# Fitting a helical minibinder to a polyketide cyclase

The starting design is a 77-residue minibinder that rests helices 1 and 3 against its target, a polyketide cyclase from Streptomycetaceae.

Starting design: DASAVEEYREAAEAVIAILEELARESKNPEVARRILRKAERVEPSLDRIEDEEDLEALLEAALERLENAVREVEAEQ

Target, possibly one domain of the full protein: MVNVSRQFTVATPMPVIIEYLKDFSRTEEWDPGTKSCTRIGSGAVEVGARWRNVSVFRGKETELTYRLVDLAANRVVFVGENKSVTTSDDISLAPAPGGTEVTYRAVLDFKGPLKLVAPFLGREFERLADEVEKQLPRILEELPGAAG

Modelled complex:
Amino acid sequence: MVNVSRQFTVATPMPVIIEYLKDFSRTEEWDPGTKSCTRIGSGAVEVGARWRNVSVFRGKETELTYRLVDLAANRVVFVGENKSVTTSDDISLAPAPGGTEVTYRAVLDFKGPLKLVAPFLGREFERLADEVEKQLPRILEELPGAAG
Amino acid sequence: DASAVEEYREAAEAVIAILEELARESKNPEVARRILRKAERVEPSLDRIEDEEDLEALLEAALERLENAVREVEAEQ
Repeated sequence: MVNVSRQFTVATPMPVIIEYLKDFSRTEEWDPGTKSCTRIGSGAVEVGARWRNVSVFRGKETELTYRLVDLAANRVVFVGENKSVTTSDDISLAPAPGGTEVTYRAVLDFKGPLKLVAPFLGREFERLADEVEKQLPRILEELPGAAG
Repeated sequence: DASAVEEYREAAEAVIAILEELARESKNPEVARRILRKAERVEPSLDRIEDEEDLEALLEAALERLENAVREVEAEQ
């Protein structure tokens, strides 16, 4: 099991952040690992919404199906899955001096023989998380309504 | 079965990728070359082996190589 977490503060109001982050296709804009992330189905983005996510990790493409499993005024949670891994992306918000504190927790739970490799994967996932911590705050503060 | 074989193959491929990354990060060219040779030893066998027990044994050997490579890179600190 691999766990990474980052926390940062942005000036952006919580409703603007939630509206942006609930659409997992936006990972193409801020997640350096995502090659494509396409909505499966149509309609409003609600709990149960799904995406086909194609990510590149260590030069290999990996496809997961992601599902929105929790959506609240202060939290969005996605679960991704394929034959090799189950992932959780848990993003929670709290008021903070200067705006909104964002806490991003990612968990990767590898299946079968890949569990033996997981102890060696933490460094790469920490590097990916460093890039998210650079890109996501910038994008959130540039959203329409961010100065709000 | 065929699903289990592919799971072991995928795990061994992940080990190769990590070894290659460690070699790129090493500050010592001789250490980097040794790490790349460890990866190269895994890769040819990986393509030929279709038996689950043989792939499991390959993965165990590859993980030992990876542990050794991590220790070599950490010794550079």

Both helices cover a hydrophobic, helical patch formed by target P113, L114, L116, V117, F120 and L121. Along its rim, binder E13, E21 and E25 make salt bridges to the basic target residues R58, K60, R123 and R127, while binder E10 hydrogen-bonds to target S84.

All structures and changes in binding here come from computation, not experiment. Each design applies several edits to the parent, the best binder so far.

## The hydrophobic patch and its rim

Design 1. Relative to the parent, would E10A, E25D and L63F be expected to raise or lower binding?

Prediction: Lower it sharply, most likely. In the parent, E10 bonds to target S84, E25 pairs with target R123 and R127, and L63 lies against target L116 and F120. The variant cannot be placed reliably, so contacts do not reveal which edit hurts.

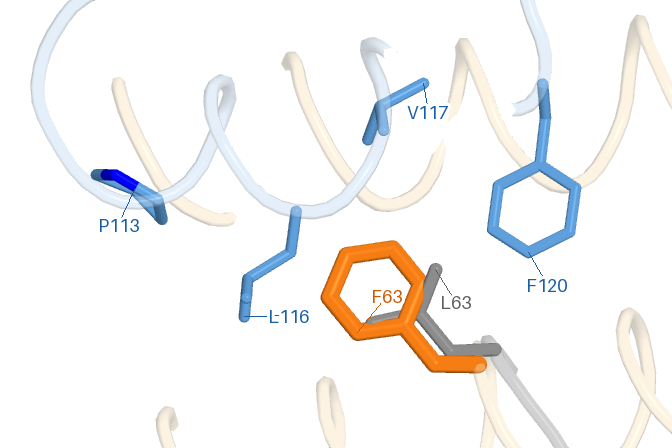
L63F beside target P113, L116, V117 and F120, with the old side chain gray, the new one orange and target residues blue. These views use one predicted model apiece and draw its polar contacts as dashes; some don't hold up in repeat predictions, and the text doesn't count them.

Design 2. Should I prioritize Y8W, E10D and A14S when choosing binders to make?

Prediction: No particular reason; expected binding is about the same, and the parent stays. W8 keeps target P113 and adds L116. D10 trades target S84 and L114 for a salt bridge to K60, while S14, like alanine, only grazes the patch. Binder E21 loses its bridge to target R58. Gains and losses may cancel.

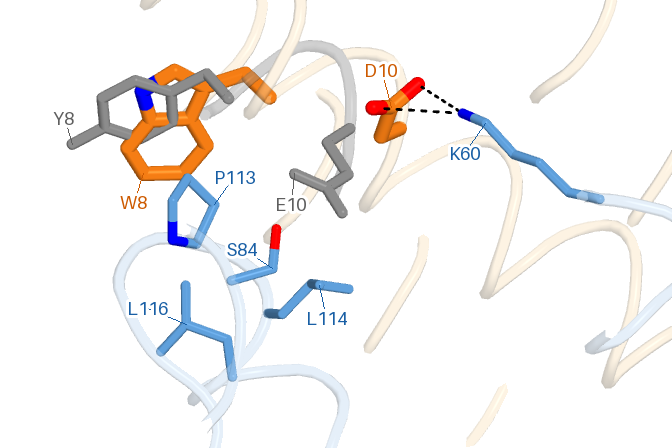
E10D and Y8W with target K60, S84, P113, L114 and L116.

Design 3. Should the combination of E7V, I18M and E25D be avoided?

Prediction: Yes, computed binding drops steeply. The parent sets E7 against target P113 and I18 against target R58, F120 and L121, but the variant has no dependable pose. The shorter D25 might struggle to reach the target's arginines, though E25D is never tested alone.

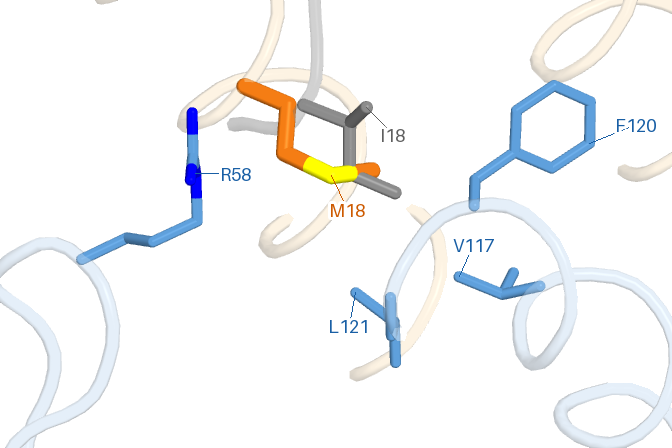
I18M with target R58, V117, F120 and L121.

Design 4. Are E7A, A17D and L59F together neutral as far as binding goes?

Prediction: No, they are modelled as beneficial, and this design becomes the parent. Where L59 only skimmed the patch, the larger F59 sits against target P113, L116 and V117. D17 keeps alanine's contact with target R58 and adds salt bridges to R58 and K60, although binder I18 and E21 let go of that arginine. A7 still meets target P113. Fuller packing, charge pairing or both could explain the gain.

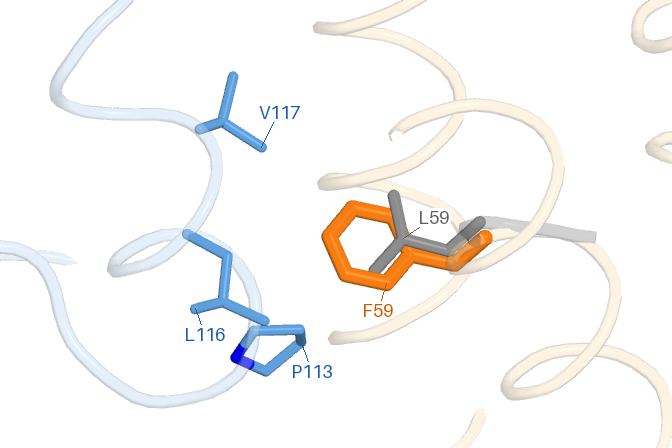
L59F with target P113, L116 and V117.

Design 5. Can A7S, E10K and L63I be regarded as beneficial for engaging the target?

Prediction: No, they are expected to be detrimental. S7 keeps target P113, but K10 gives up glutamate's bonds to target K83 and S84 and most of its contact with L114. I63 retains target L116 without F120. Binder V15 loses target V117, and D17 exchanges its salt bridge to target R58 for a backbone hydrogen bond. Charge reversal and looser packing are both plausible causes.

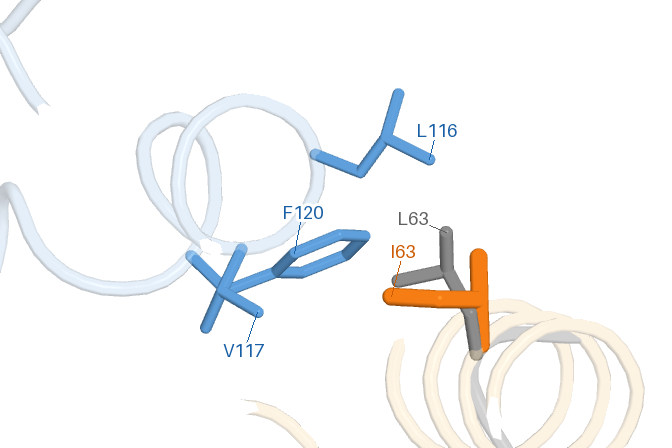
L63I with target L116, V117 and F120.

## The middle of helix 1 and the neighbouring helix 3

Design 6. Would E13L, I18H and V70L be expected to raise or lower binding relative to the parent?

Prediction: Most likely lower it, by a wide margin. The edits remove the acid paired with target K60, put a polar ring where I18 meets target F120 and L121, and enlarge V70, another partner of target F120. Any of these could hurt, and no trustworthy pose separates them.

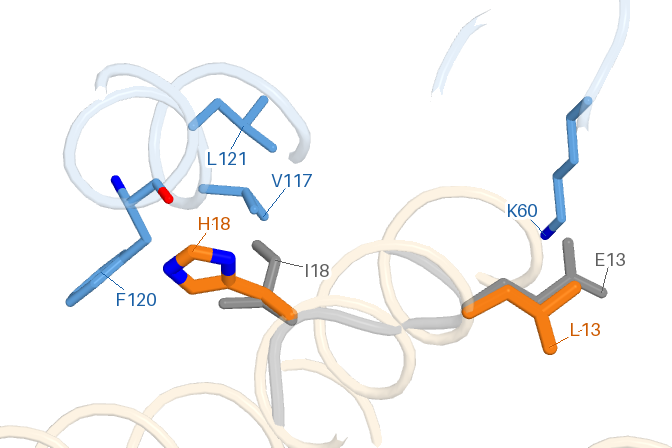
I18H and E13L laid onto the parent's pose, with target K60, V117, F120 and L121.

Design 7. Should I prioritize A14L with I18L?

Prediction: Yes; predicted binding rises, and both edits carry forward. A14 scarcely reached the target, whereas L14 nestles against target V117 and L121. L18 keeps target L121 and swaps F120 for R58. Binder E21 regains target R58, while D17 loses its bridge to target K60 and E25 its bridge to target R127. Filling spare room at position 14 is a plausible explanation, but neither edit is isolated.

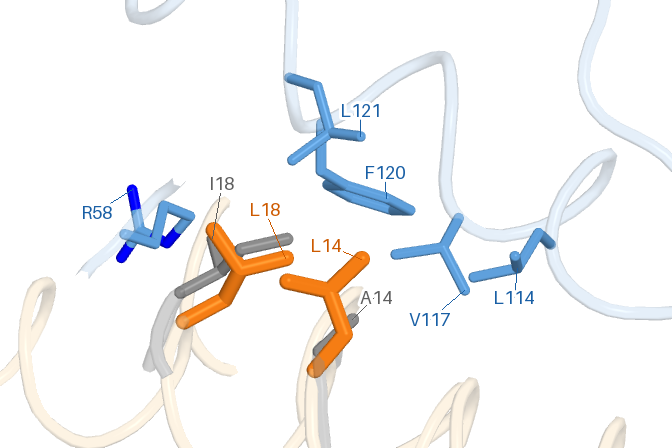
I18L and A14L with target R58, L114, V117, F120 and L121.

Design 8. Should A12I, P44A and E67R be avoided?

Prediction: No, they boost computed binding and give the next parent. Positions 12 and 44 make no lasting target contact before or after. R67 touches target F120 less than E67 did, and binder L63 loses that contact, so contacts do not explain the gain. Replacing proline might steady helix 2.

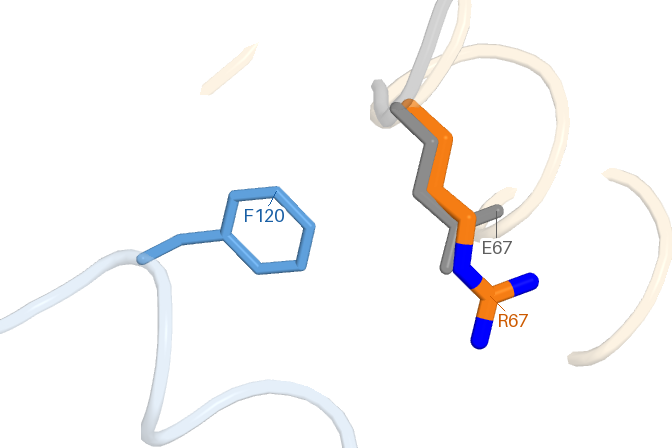
E67R with target F120.

Design 9. Is L18A with F59M a neutral change?

Prediction: No, it is modelled as strongly detrimental. A18 no longer reaches target L121, and M59 holds target L116 but loses P113 and V117. Binder L14 also parts from target L121, and D17 loses its bridge to target R58. The slimmer side chains seem to leave the patch poorly covered.

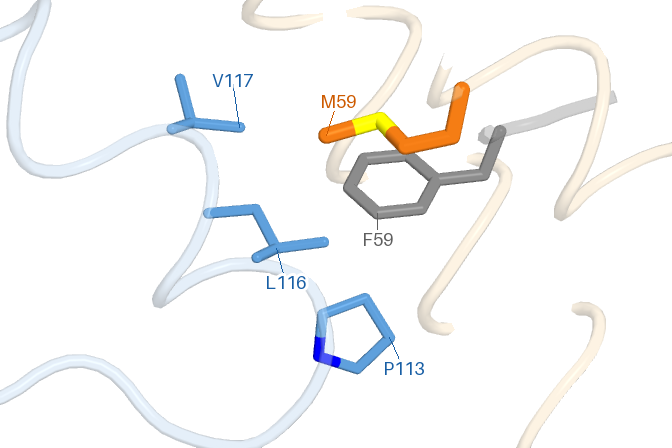
F59M with target P113, L116 and V117.

Design 10. Can L18R, F59Y and L66F be regarded as beneficial?

Prediction: No, expected binding is far weaker. The edits bring a charge to the site facing target L121, a hydroxyl to the ring on target P113, L116 and V117, and extra bulk beside target F120. Burying polar groups is generally costly, but without a reliable pose that explanation is tentative.

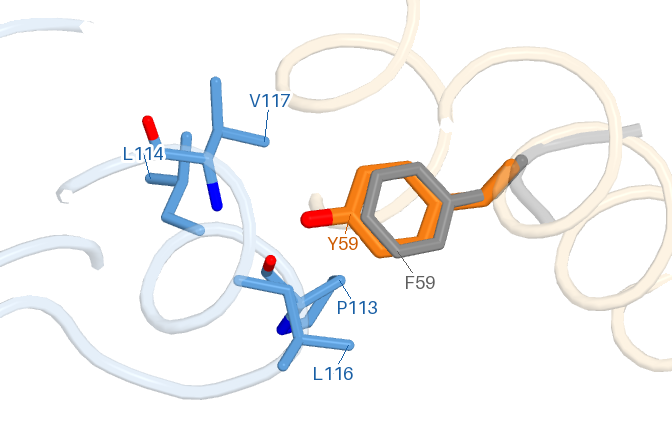
F59Y laid onto the parent's pose, with target P113, L114, L116 and V117.

Design 11. Would E10R, A11E and L14F be expected to raise or lower binding?

Prediction: Lower it greatly, most likely. In the parent, E10 bonds to target S84, the small A11 fits against target P113 and L114, and L14 covers target V117 and L121. New charges and bulk may spoil this fit, though the variant's placement is too uncertain to tell.

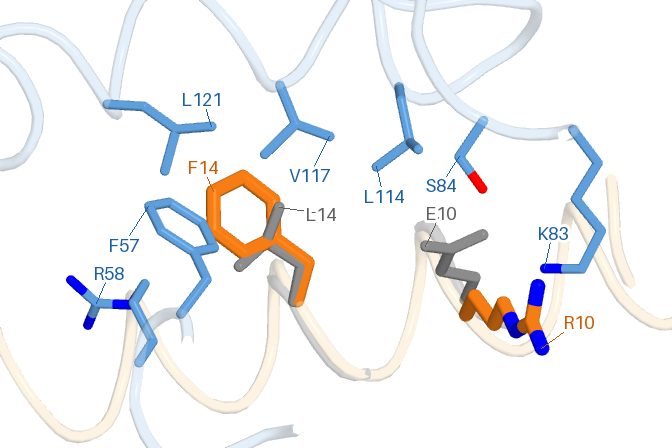
L14F and E10R laid onto the parent's pose, with target F57, R58, K83, S84, L114, V117 and L121.

## The charged rim and the adjoining core

Design 12. Should I prioritize A7L with E21Y?

Prediction: No particular reason; computed binding hardly moves, and the parent stays. L7 keeps target P113 and extends to S84 and K111. Y21 forfeits the salt bridges to target R58 and R123, but also removes a negative charge near target E124. Binder E25 loses target R123 too. Added packing may offset the lost pairs.

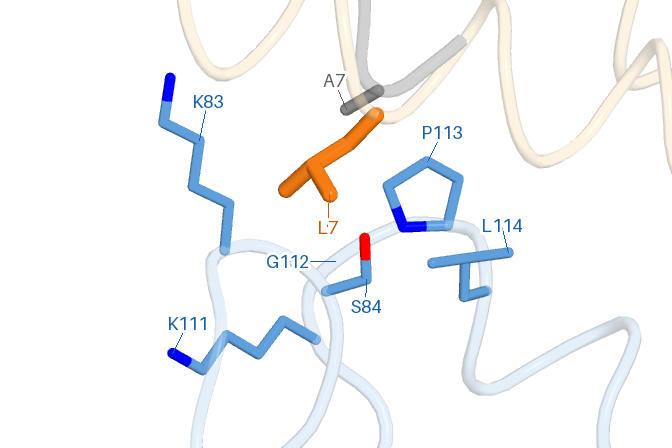
A7L with target K83, S84, K111, G112, P113 and L114.

Design 13. Should E21D, E43Q and A57R be avoided?

Prediction: Not necessarily; they are modelled as roughly neutral and are not carried forward. D21 keeps target R58 while losing both the bridge to R123 and the close approach to E124, perhaps an even trade. Binder positions 43 and 57 remain without a consistent target contact.

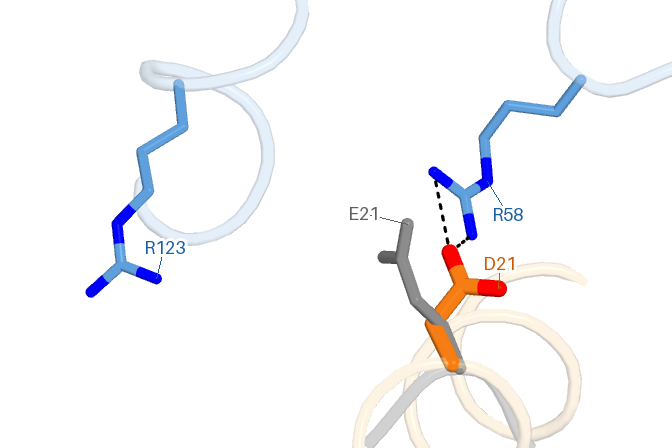
E21D with target R58 and R123.

Design 14. Is L18M with E21R neutral for binding?

Prediction: No, it is expected to be detrimental. M18 keeps target L121, and both it and binder L63 pick up target F120. However, R21 replaces glutamate's salt bridges with a positive charge beside target R58. That repulsion may outweigh the added packing, although methionine could share the blame.

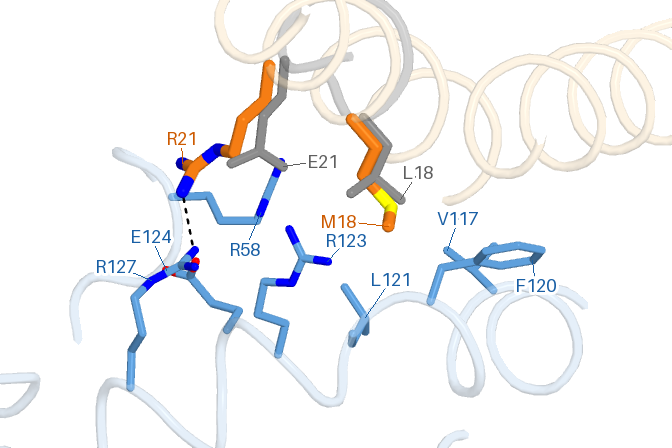
L18M and E21R with target R58, V117, F120, L121, R123, E124 and R127.

Design 15. Can E10M with D17H be regarded as beneficial?

Prediction: No, it is highly detrimental to modelled binding. M10 loses the hydrogen bond to target S84 and only brushes L114. H17 touches and hydrogen-bonds to target R58, but the salt bridge is gone. Largely uncharged side chains appear to be poor substitutes for one or both acids.

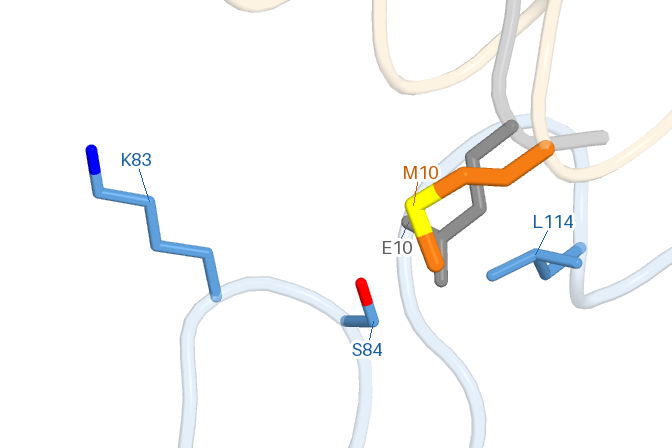
E10M with target K83, S84 and L114.

Design 16. Relative to the parent, would L14K, E25K and R67H raise or lower binding?

Prediction: Lower it severely, most likely. K14 leaves target V117 and L121 for L114, and K25 replaces the bridge to target R123 with a like charge near R127. Binder V15 loses target V117, and D17 its bridge to target R58. H67 settles against target F120, apparently too little to make up for the misplaced charges.

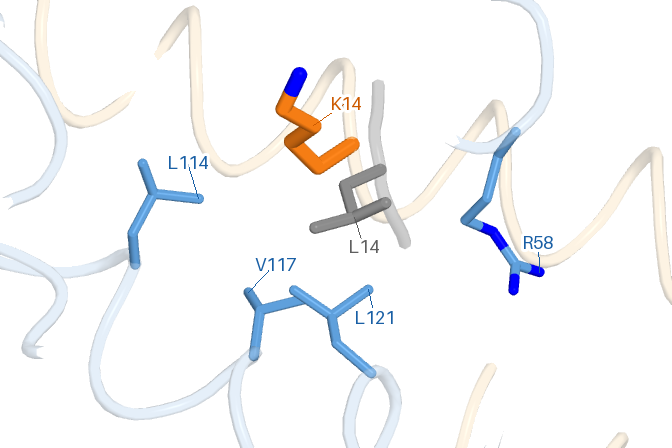
L14K with target R58, L114, V117 and L121.

Design 17. Should I prioritize E25G with F59G?

Prediction: No, deprioritize them; expected binding falls a long way. G25 loses the bridge to target R123, and G59 loses target P113, L116 and V117, although binder L63 gains target V117. Besides removing side chains, glycine may loosen both helices.

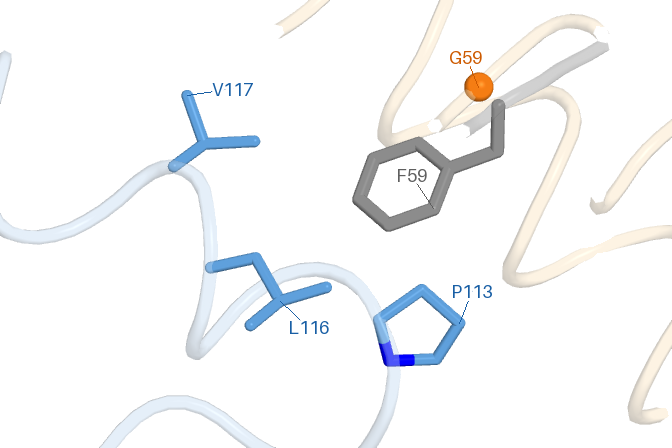
F59G with target P113, L116 and V117.

## The whole interface

Design 8 is the best overall and is predicted to bind far better than the start, with a confidently modelled interface. It combines E7A, A17D and L59F from design 4, A14L and I18L from design 7, and its own A12I, P44A and E67R.

Final sequence: DASAVEAYREAIELVIDLLEELARESKNPEVARRILRKAERVEASLDRIEDEEDLEALFEAALERLRNAVREVEAEQ

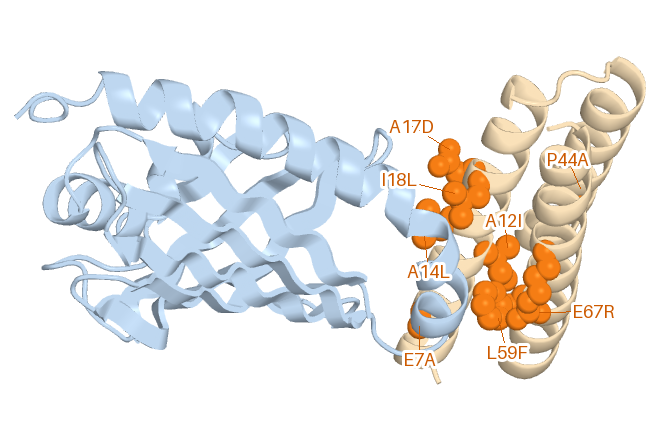
The final complex, with the target pale blue, the binder pale orange and side chains that differ from the start as orange spheres.

The predictions favor a closely fitted hydrophobic core: binder L14, V15 and L18 over target V117 and L121, and binder F59 across target P113, L116 and V117. Binder A7, Y8 and A11 cover target P113, L63 meets target L116, and L66 and V70 meet target F120.

Around that core they favor acids: binder E10 at target S84, E13 at target K60, and D17, E21 and E25 facing target R58 and R123. Position 21 has some latitude, since aspartate and tyrosine both appear in neutral designs, as does aspartate at position 10.

Because edits come in groups, lessons about single positions are inferences. With that caution, the predictions favor avoiding positive charges at binder positions 10, 21 and 25, charges at 11, 14 and 18, and small side chains at 18 and 59. Added bulk is no general remedy: phenylalanine belongs to an improved design at 59, but appears only in much poorer designs at 14, 63 and 66.